# Mutating a nanobody against a RimJ/RimL-family N-acetyltransferase

Burying a charged group strips it of water, a cost that a well-placed partner must repay. This site on an actinomycete RimJ/RimL-family protein N-acetyltransferase posed that problem repeatedly, mixing acids (glutamate and aspartate) with arginines and nonpolar patches. The structures and binding effects described here, however plausible, were computed and not measured.

Target sequence: MLPRIDAIRTARLVLRPFDADDVEDVWDYQREAVVARYMPWRERDRDEVAAAVRQMVTEDALSGEGDCLSLAVTDPGSGTVIGQVELVWLSETGGLGEIGFVFSPRFQGQGMATEAVRELLRLAFERLGLHRVVGRCVAGNSASAALLRRVGMRQEAHFVEGCLLKGRREDELVFAVLRSEWRRPQK

Starting nanobody: QVQLQESGGGSVQAGGSLTLSCAASGYTFSILYTGWFRQAPGKENEGVAAIRKKDSSTTYADSVKGRFTISRDNAKDTVYLRMNSLKPEDTAIYYCASTRRWYGGLKGFRYWGQGTQVTVSS

Predicted starting complex, target first:
């Protein structure tokens, strides 16, 4: 299990649990059509974001299989939430987790998303002790696929029409990394 | 991949009952939430009910509260929708769907079944 997380500092970021005051910052990126394009949800209005943030506020620990940890990715200078990362504990016995992430388009291209996701993988392997972590994305979401590769994941599957998002059949890619692969020097 | 198969649809008189089943197979680790959705002729798809695998907590659309019950069988990877006191406006194609992440609101599900027809006669 993983007890309540307070905050995690990286070179340029702070990853912390969500709080109710994050609604406006989360709304700023979840309202964007480009952010919603490959998600199972449409551009969110403020009330939908408030509901999502209320749930994410409760997701500050991993007590057992089926739990999700949700962390706000913040710029420490301004305190602005620029994205979110999540870790789902899929199987305790199998040591299996899955990551997800969403980032503001205004903060892409500077390695910040990669830095945040690498820190989430460190948490998954070093603190939770998982054996295997997966990531999924719609095949057309080349930015997410590239990010998953940059953090050291290998593509293991391409499911033709493997999901249905907002009435559209989409191909789904599956990436994975093992704890033994994580402990090797990166870059 | 996740595969979902609905069963139990059919025709019934108003006031009657039906139970729908959704059997999951394949990569079921990703099935942390299961929901039922419906689409009546000429209308948009709407969420009916959803259930969380971990603790069996549930959410219902206002239009079905008190009449419909969603439940799951932990041993079989199967989710049920018991529909009581059926009305003609409940006539629709009912879809089972699943996802690993859900924020409530009876929407945002990623994996879908083929659907089963429910027809309620007056």

Numbering runs sequentially along each chain rather than by an antibody scheme. Target residues are labelled as such, and all others belong to the nanobody. Each variant was built on the best design so far.

## R110I

Relative to the starting design, R110I strengthened the predicted interaction and was carried forward. In CDR3, R110 had formed a salt bridge with target E172 and lain against target C163 and L165. Isoleucine leaned on target P40 instead, keeping the backbone hydrogen bond to target L164. The bridge may not have repaid the cost of confining a long, charged side chain.

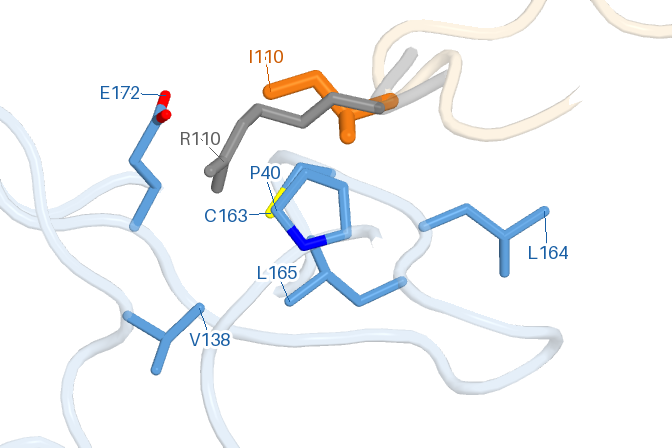
R110I near target P40, L164 and E172, with the old side chain gray, the new one orange and target residues blue. Here and below, any dashes link polar atoms that lie close in one sampled model; only those that persist from model to model count as bonds in the text.

## R100D+Y111N

For R100D+Y111N, the computed verdict was a severely impaired binder. These CDR3 positions had supplied salt bridges to target E86 and E98 (R100) and a hydrogen bond to target E172 (Y111). The variant could not be placed reliably, so repulsion between aspartate and those acids was only a possible cause.

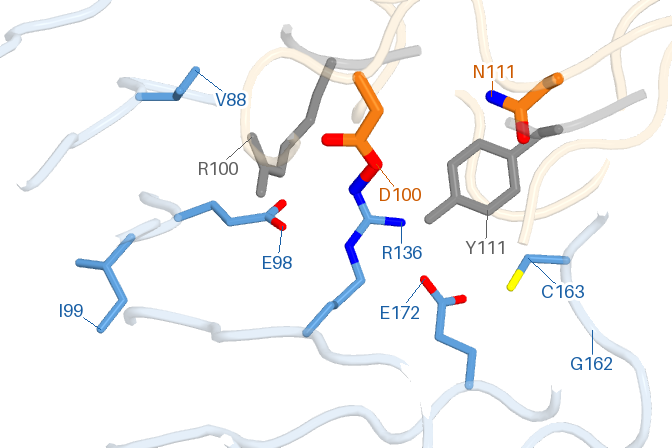
R100D+Y111N near target E98, C163 and E172.

## R100S+K107E

R100S+K107E gave a predicted binder equivalent to the best design so far and was not kept. Serine replaced the arginine's salt bridges with a hydrogen bond to target E98. Further along CDR3, position 107 lost its bridge to target E48 and only grazed target R44. Either those bridges were worth little or the two effects cancelled.

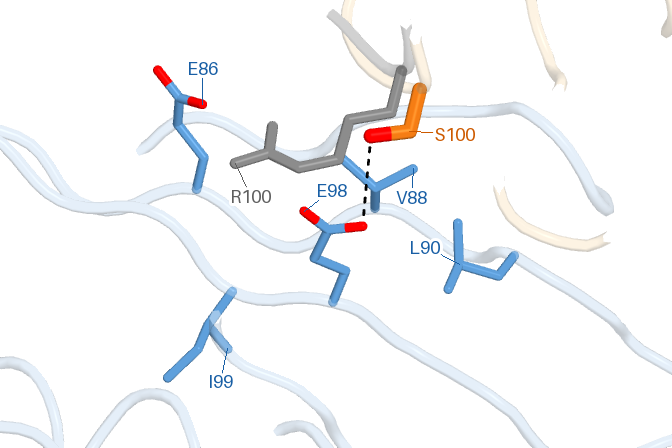
R100S near target E86 and E98.

## R52I+F109I

R52I+F109I made the modelled interaction far weaker. R52, in CDR2, had paired with target D67, while F109, in CDR3, had merely brushed target L164. Isoleucine cannot form a salt bridge, but no dependable binding geometry emerged, and F109 might also have supported its own loop.

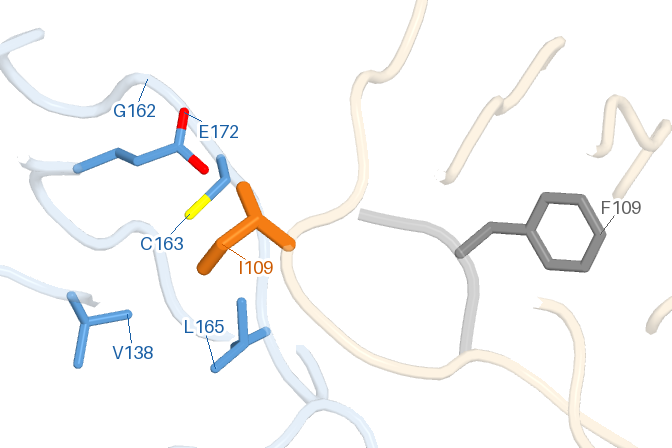
F109I, with the variant laid onto the earlier design's pose, near target C163 and L165.

## L32N+G108S

The prediction for L32N+G108S was a badly impaired binder. L32, in CDR1, had rested against target G66, which the polar asparagine scarcely reached. Position 108, in CDR3, skimmed target P40 before and after, but neighboring K107 lost its bridge to target E48. Lost nonpolar contact or a less pliable CDR3 could have been responsible.

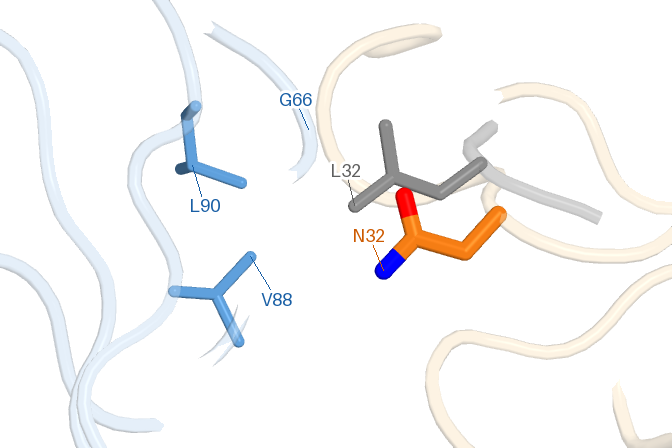
L32N near target G66 and V88.

## R52E+R101K

R52E+R101K produced a poorer predicted binder. Glutamate 52 had no lasting contact, as might be expected of an acid facing target D67. In CDR3, lysine 101 preserved the arginine's bridges to target E59 and E86 but lost contact with target V88. R100 also lost its bridge to target E86, and the blame could not be divided between the mutations.

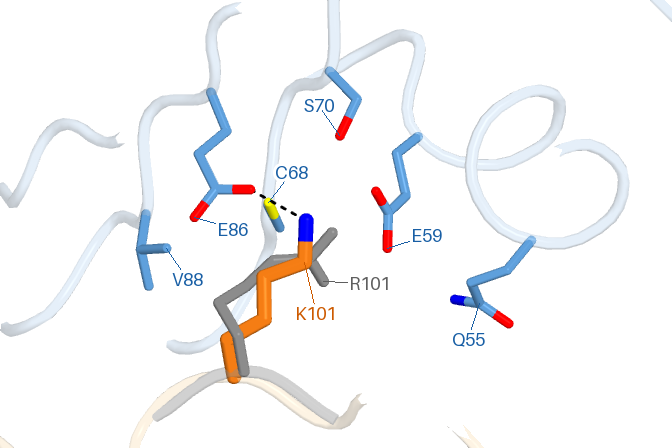
R101K near target E59, E86 and V88.

## Y27M+F29V+Y103G+K107R

Y27M+F29V+Y103G+K107R greatly weakened the computed interaction. In CDR1, Y27 had lain against target R136 and F29 against target S91 and L96, whereas their replacements made only glancing contacts. In CDR3, glycine 103 formed backbone hydrogen bonds to target W41 and E86, and arginine 107 missed the bridge to target E48. The nanobody shifted, bringing R100 near the like-charged target R136. Removing three aromatic rings plausibly loosened the fit.

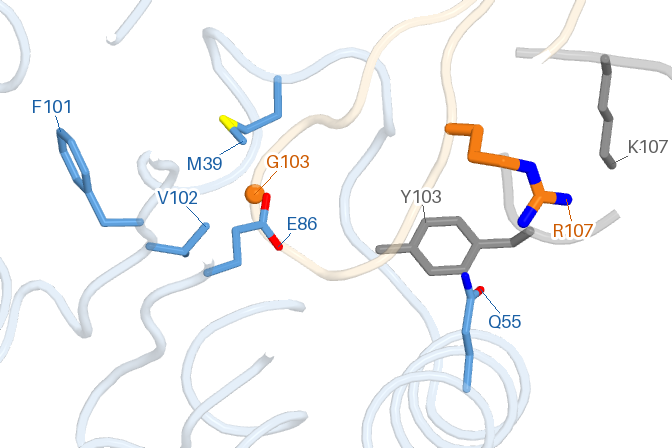
Y103G+K107R, with the old binder laid onto the new pose, near target Q55 and E86.

## Y111F

On Y111F, the modelled verdict was an impaired binder. Tyrosine had nestled against target C163 and E172 and hydrogen-bonded to the latter. Phenylalanine, lacking only the hydroxyl, hardly touched the target, suggesting that this bond held the ring in place.

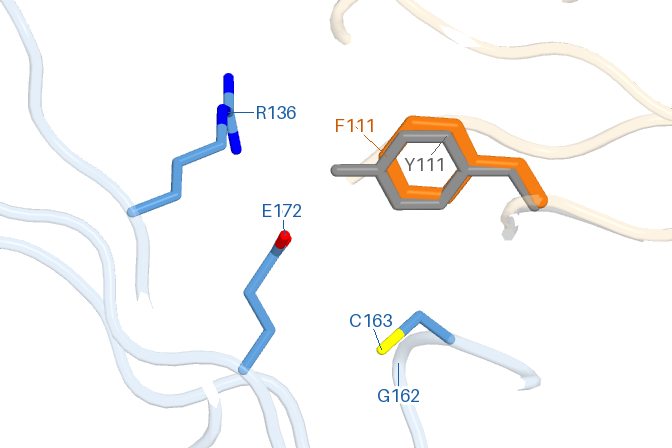
Y111F near target C163 and E172.

## F29Y

F29Y yielded a predicted binder on a par with the best design so far and was set aside. Both rings covered target S91 and L96, and the added hydroxyl found no partner. Elsewhere, R100 lost its bridge to target E86 and approached target R136, with no evident net cost.

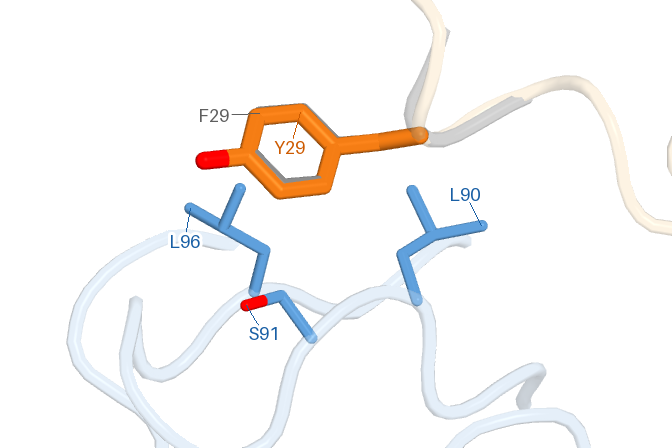
F29Y near target S91 and L96.

## R100K

R100K weakened the predicted interaction. Lysine retained the bridge to target E98 but not the one to target E86. Since serine had been tolerated alongside K107E, that loss was probably not the whole explanation. Lysine may have paid for burying a charge while recovering less than arginine did.

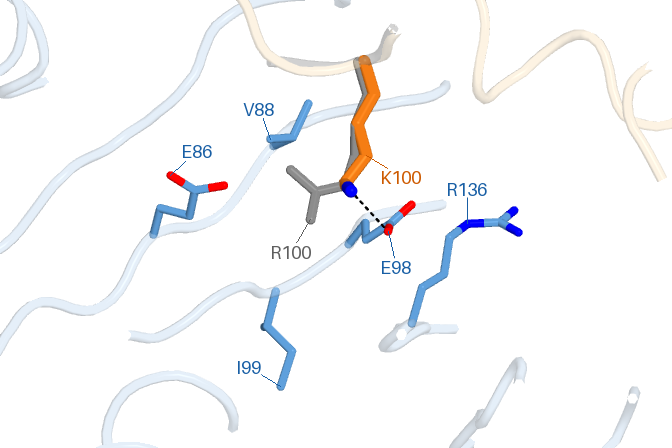
R100K near target E86 and E98.

## W102A

W102A was computed to be a heavily impaired binder. This CDR3 tryptophan had hydrogen-bonded to target Q55 through its backbone. With alanine that bond vanished, and both R100 and R101 lost their bridges to target E86. A large side chain here may have helped shape the loop.

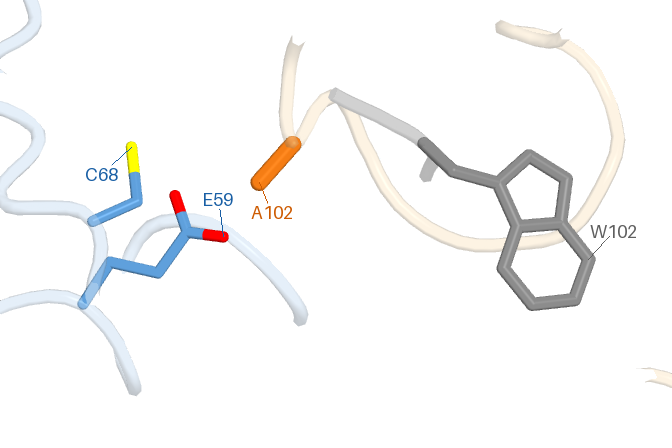
W102A near target E59 and C68.

## F29Y+I31V+G104P+K107E

F29Y+I31V+G104P+K107E made a better predicted binder, and all four mutations were carried forward. Y29 kept the contacts with target S91 and L96, while position 31, in CDR1, remained without a steady partner. Proline 104 had none either, though it may have stiffened CDR3. E107 exchanged the lysine's bridge to target E48 for one to target R42, also hydrogen-bonding to that residue's backbone and lying against target W41. F29Y alone and K107E with R100S had been neutral, so no single mutation could be credited.

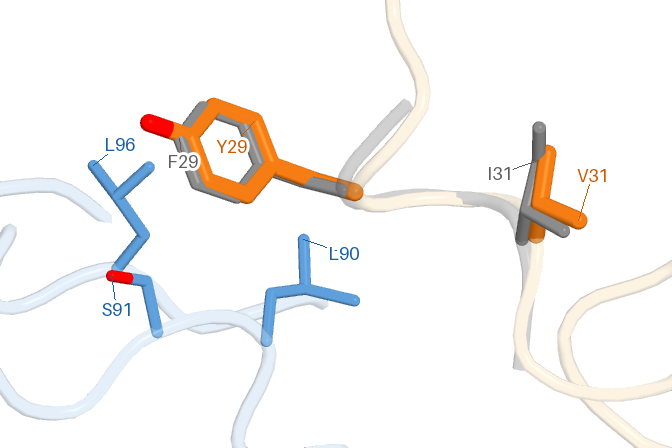
F29Y+I31V near target S91 and L96.

## R100S+W102M

R100S+W102M strengthened the modelled interaction, and both mutations were retained. R100, by then bridging only to target E98, gave way to a serine that hydrogen-bonded to the same acid. Methionine restored the backbone bond to target Q55, which W102 had lost, and Y103 gained contact with target W41 and a hydrogen bond to target E86. Together, the slimmer side chains may have let CDR3 settle more closely.

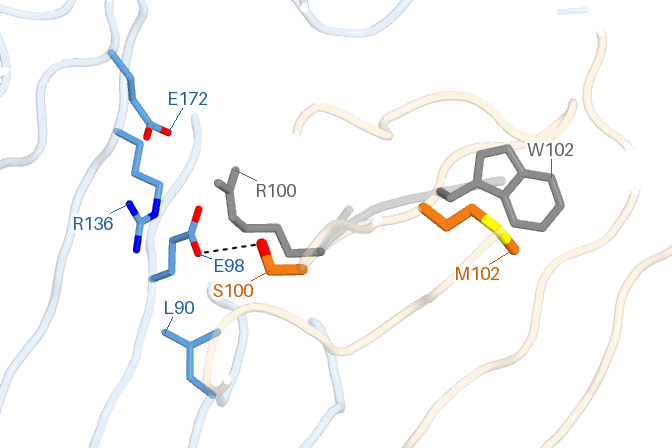
R100S+W102M near target E98 and R136.

## I110V

The computed verdict on I110V was an equivalent binder, so isoleucine stayed. Both residues made the backbone hydrogen bond to target L164, and isoleucine's extra carbon apparently added little.

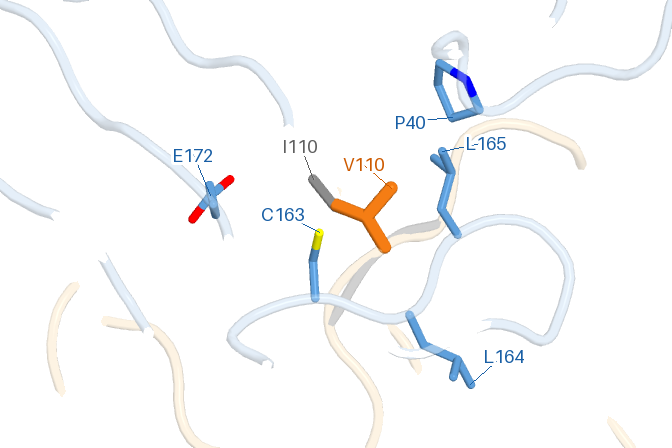
I110V near target P40 and L164.

## S100N+R101G

S100N+R101G gave a far poorer predicted binder. Asparagine kept the hydrogen bond to target E98. Glycine, however, gave up the arginine's bridges to target E59 and E86, its hydrogen bond to target S70 and its contact with target C68. R52 also parted from target D67. The contacts pointed to R101G, although this pair did not isolate it.

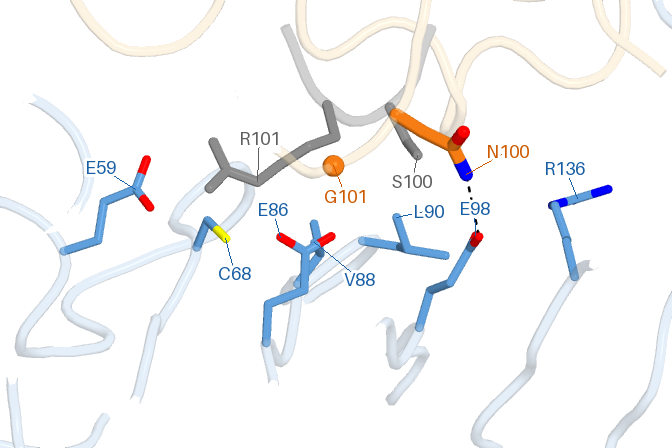
S100N+R101G near target E59, E86 and E98.

## L32P+Y103D

L32P+Y103D left the modelled interaction much weaker. Proline touched target V88 instead of target G66. Aspartate formed a salt bridge with target R44 but abandoned the tyrosine's contacts with target W41 and E86, and the nanobody shifted. The new charge pair apparently could not offset the lost ring, an altered CDR1, or both.

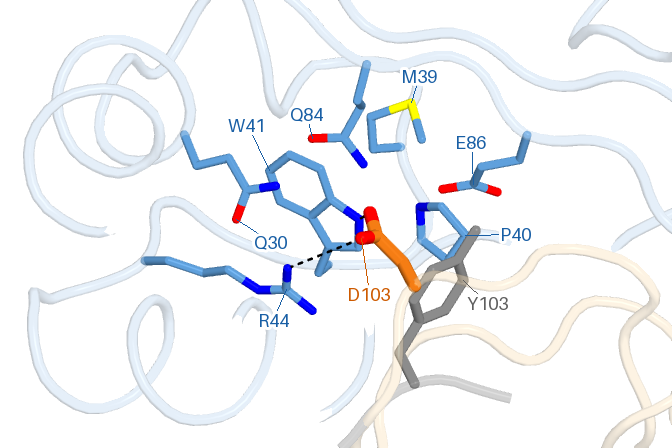
Y103D near target W41, R44 and E86.

## R101T

R101T was predicted to be a severely impaired binder. Threonine rested on target P40, leaving the arginine's partners, target E59, E86 and S70, behind. The nanobody moved, and R52 and S100 lost their bonds to the target too. This single mutation suggested that a long, positive side chain here anchored the wider interface.

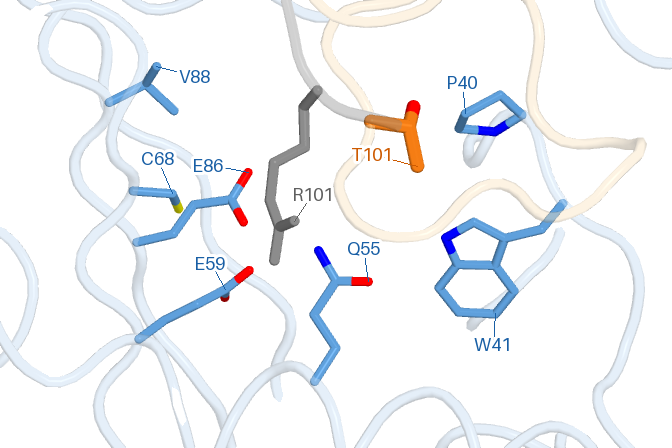
R101T near target P40, E59 and E86.

## T28I+L106F

T28I+L106F gave a predicted binder comparable to the best design so far and was not adopted. Neither position 28 (CDR1) nor position 106 (CDR3) held a steady target contact before or after, so the added nonpolar surface presumably went unused. E107 gained a hydrogen bond to the backbone of target R42, without apparent benefit.

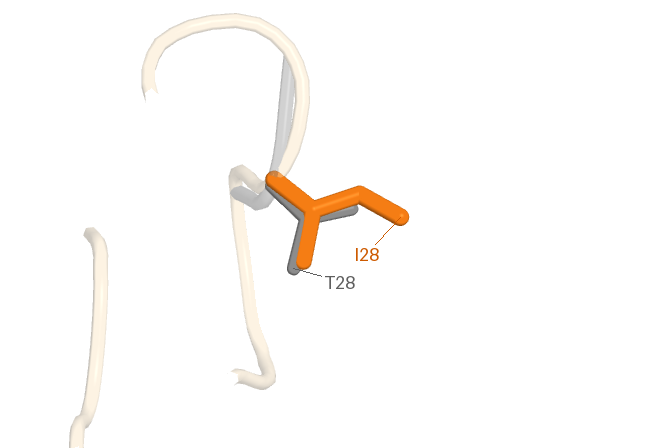
T28I, with no target residue close enough to be drawn.

## The final design

The best design overall carried F29Y+I31V+R100S+W102M+G104P+K107E+R110I. It was predicted to bind far better than the starting nanobody, with a confidently modelled interface. In that model, P104 lay against target A51, A52 and Q55, and E107 paired with target R44.

Final sequence: QVQLQESGGGSVQAGGSLTLSCAASGYTYSVLYTGWFRQAPGKENEGVAAIRKKDSSTTYADSVKGRFTISRDNAKDTVYLRMNSLKPEDTAIYYCASTSRMYPGLEGFIYWGQGTQVTVSS

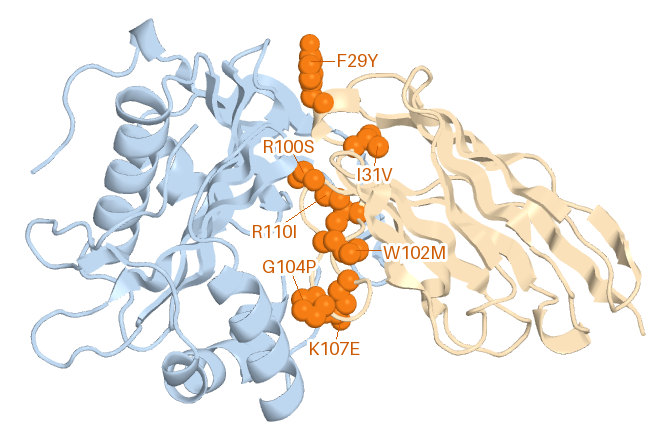
The final complex, with the target pale blue, the nanobody pale orange and side chains differing from the start as orange spheres.

## What this target wants from a binder

The predictions favored arginine at 101, between target E59 and E86, and tyrosine at 111, with its hydroxyl on target E172. Position 102 suited a sizeable nonpolar residue, with methionine preferred in combination with a small, polar serine at 100. Position 110 suited isoleucine or valine, its backbone bonded to target L164.

With less certainty, because the evidence came largely from combined mutations, they favored R52 facing target D67, leucine at 32, an aromatic ring at 29, tyrosine at 103 beside target W41, and P104 together with E107.

The predictions argued against truncating residue 101 or 102, removing the hydroxyl at 111, or placing lysine at 100. Variants with an acid at 52, 100 or 103 also fared poorly, though each carried a second mutation. Despite the site's many acids, the models favored a few well-placed charges over simply keeping every salt bridge.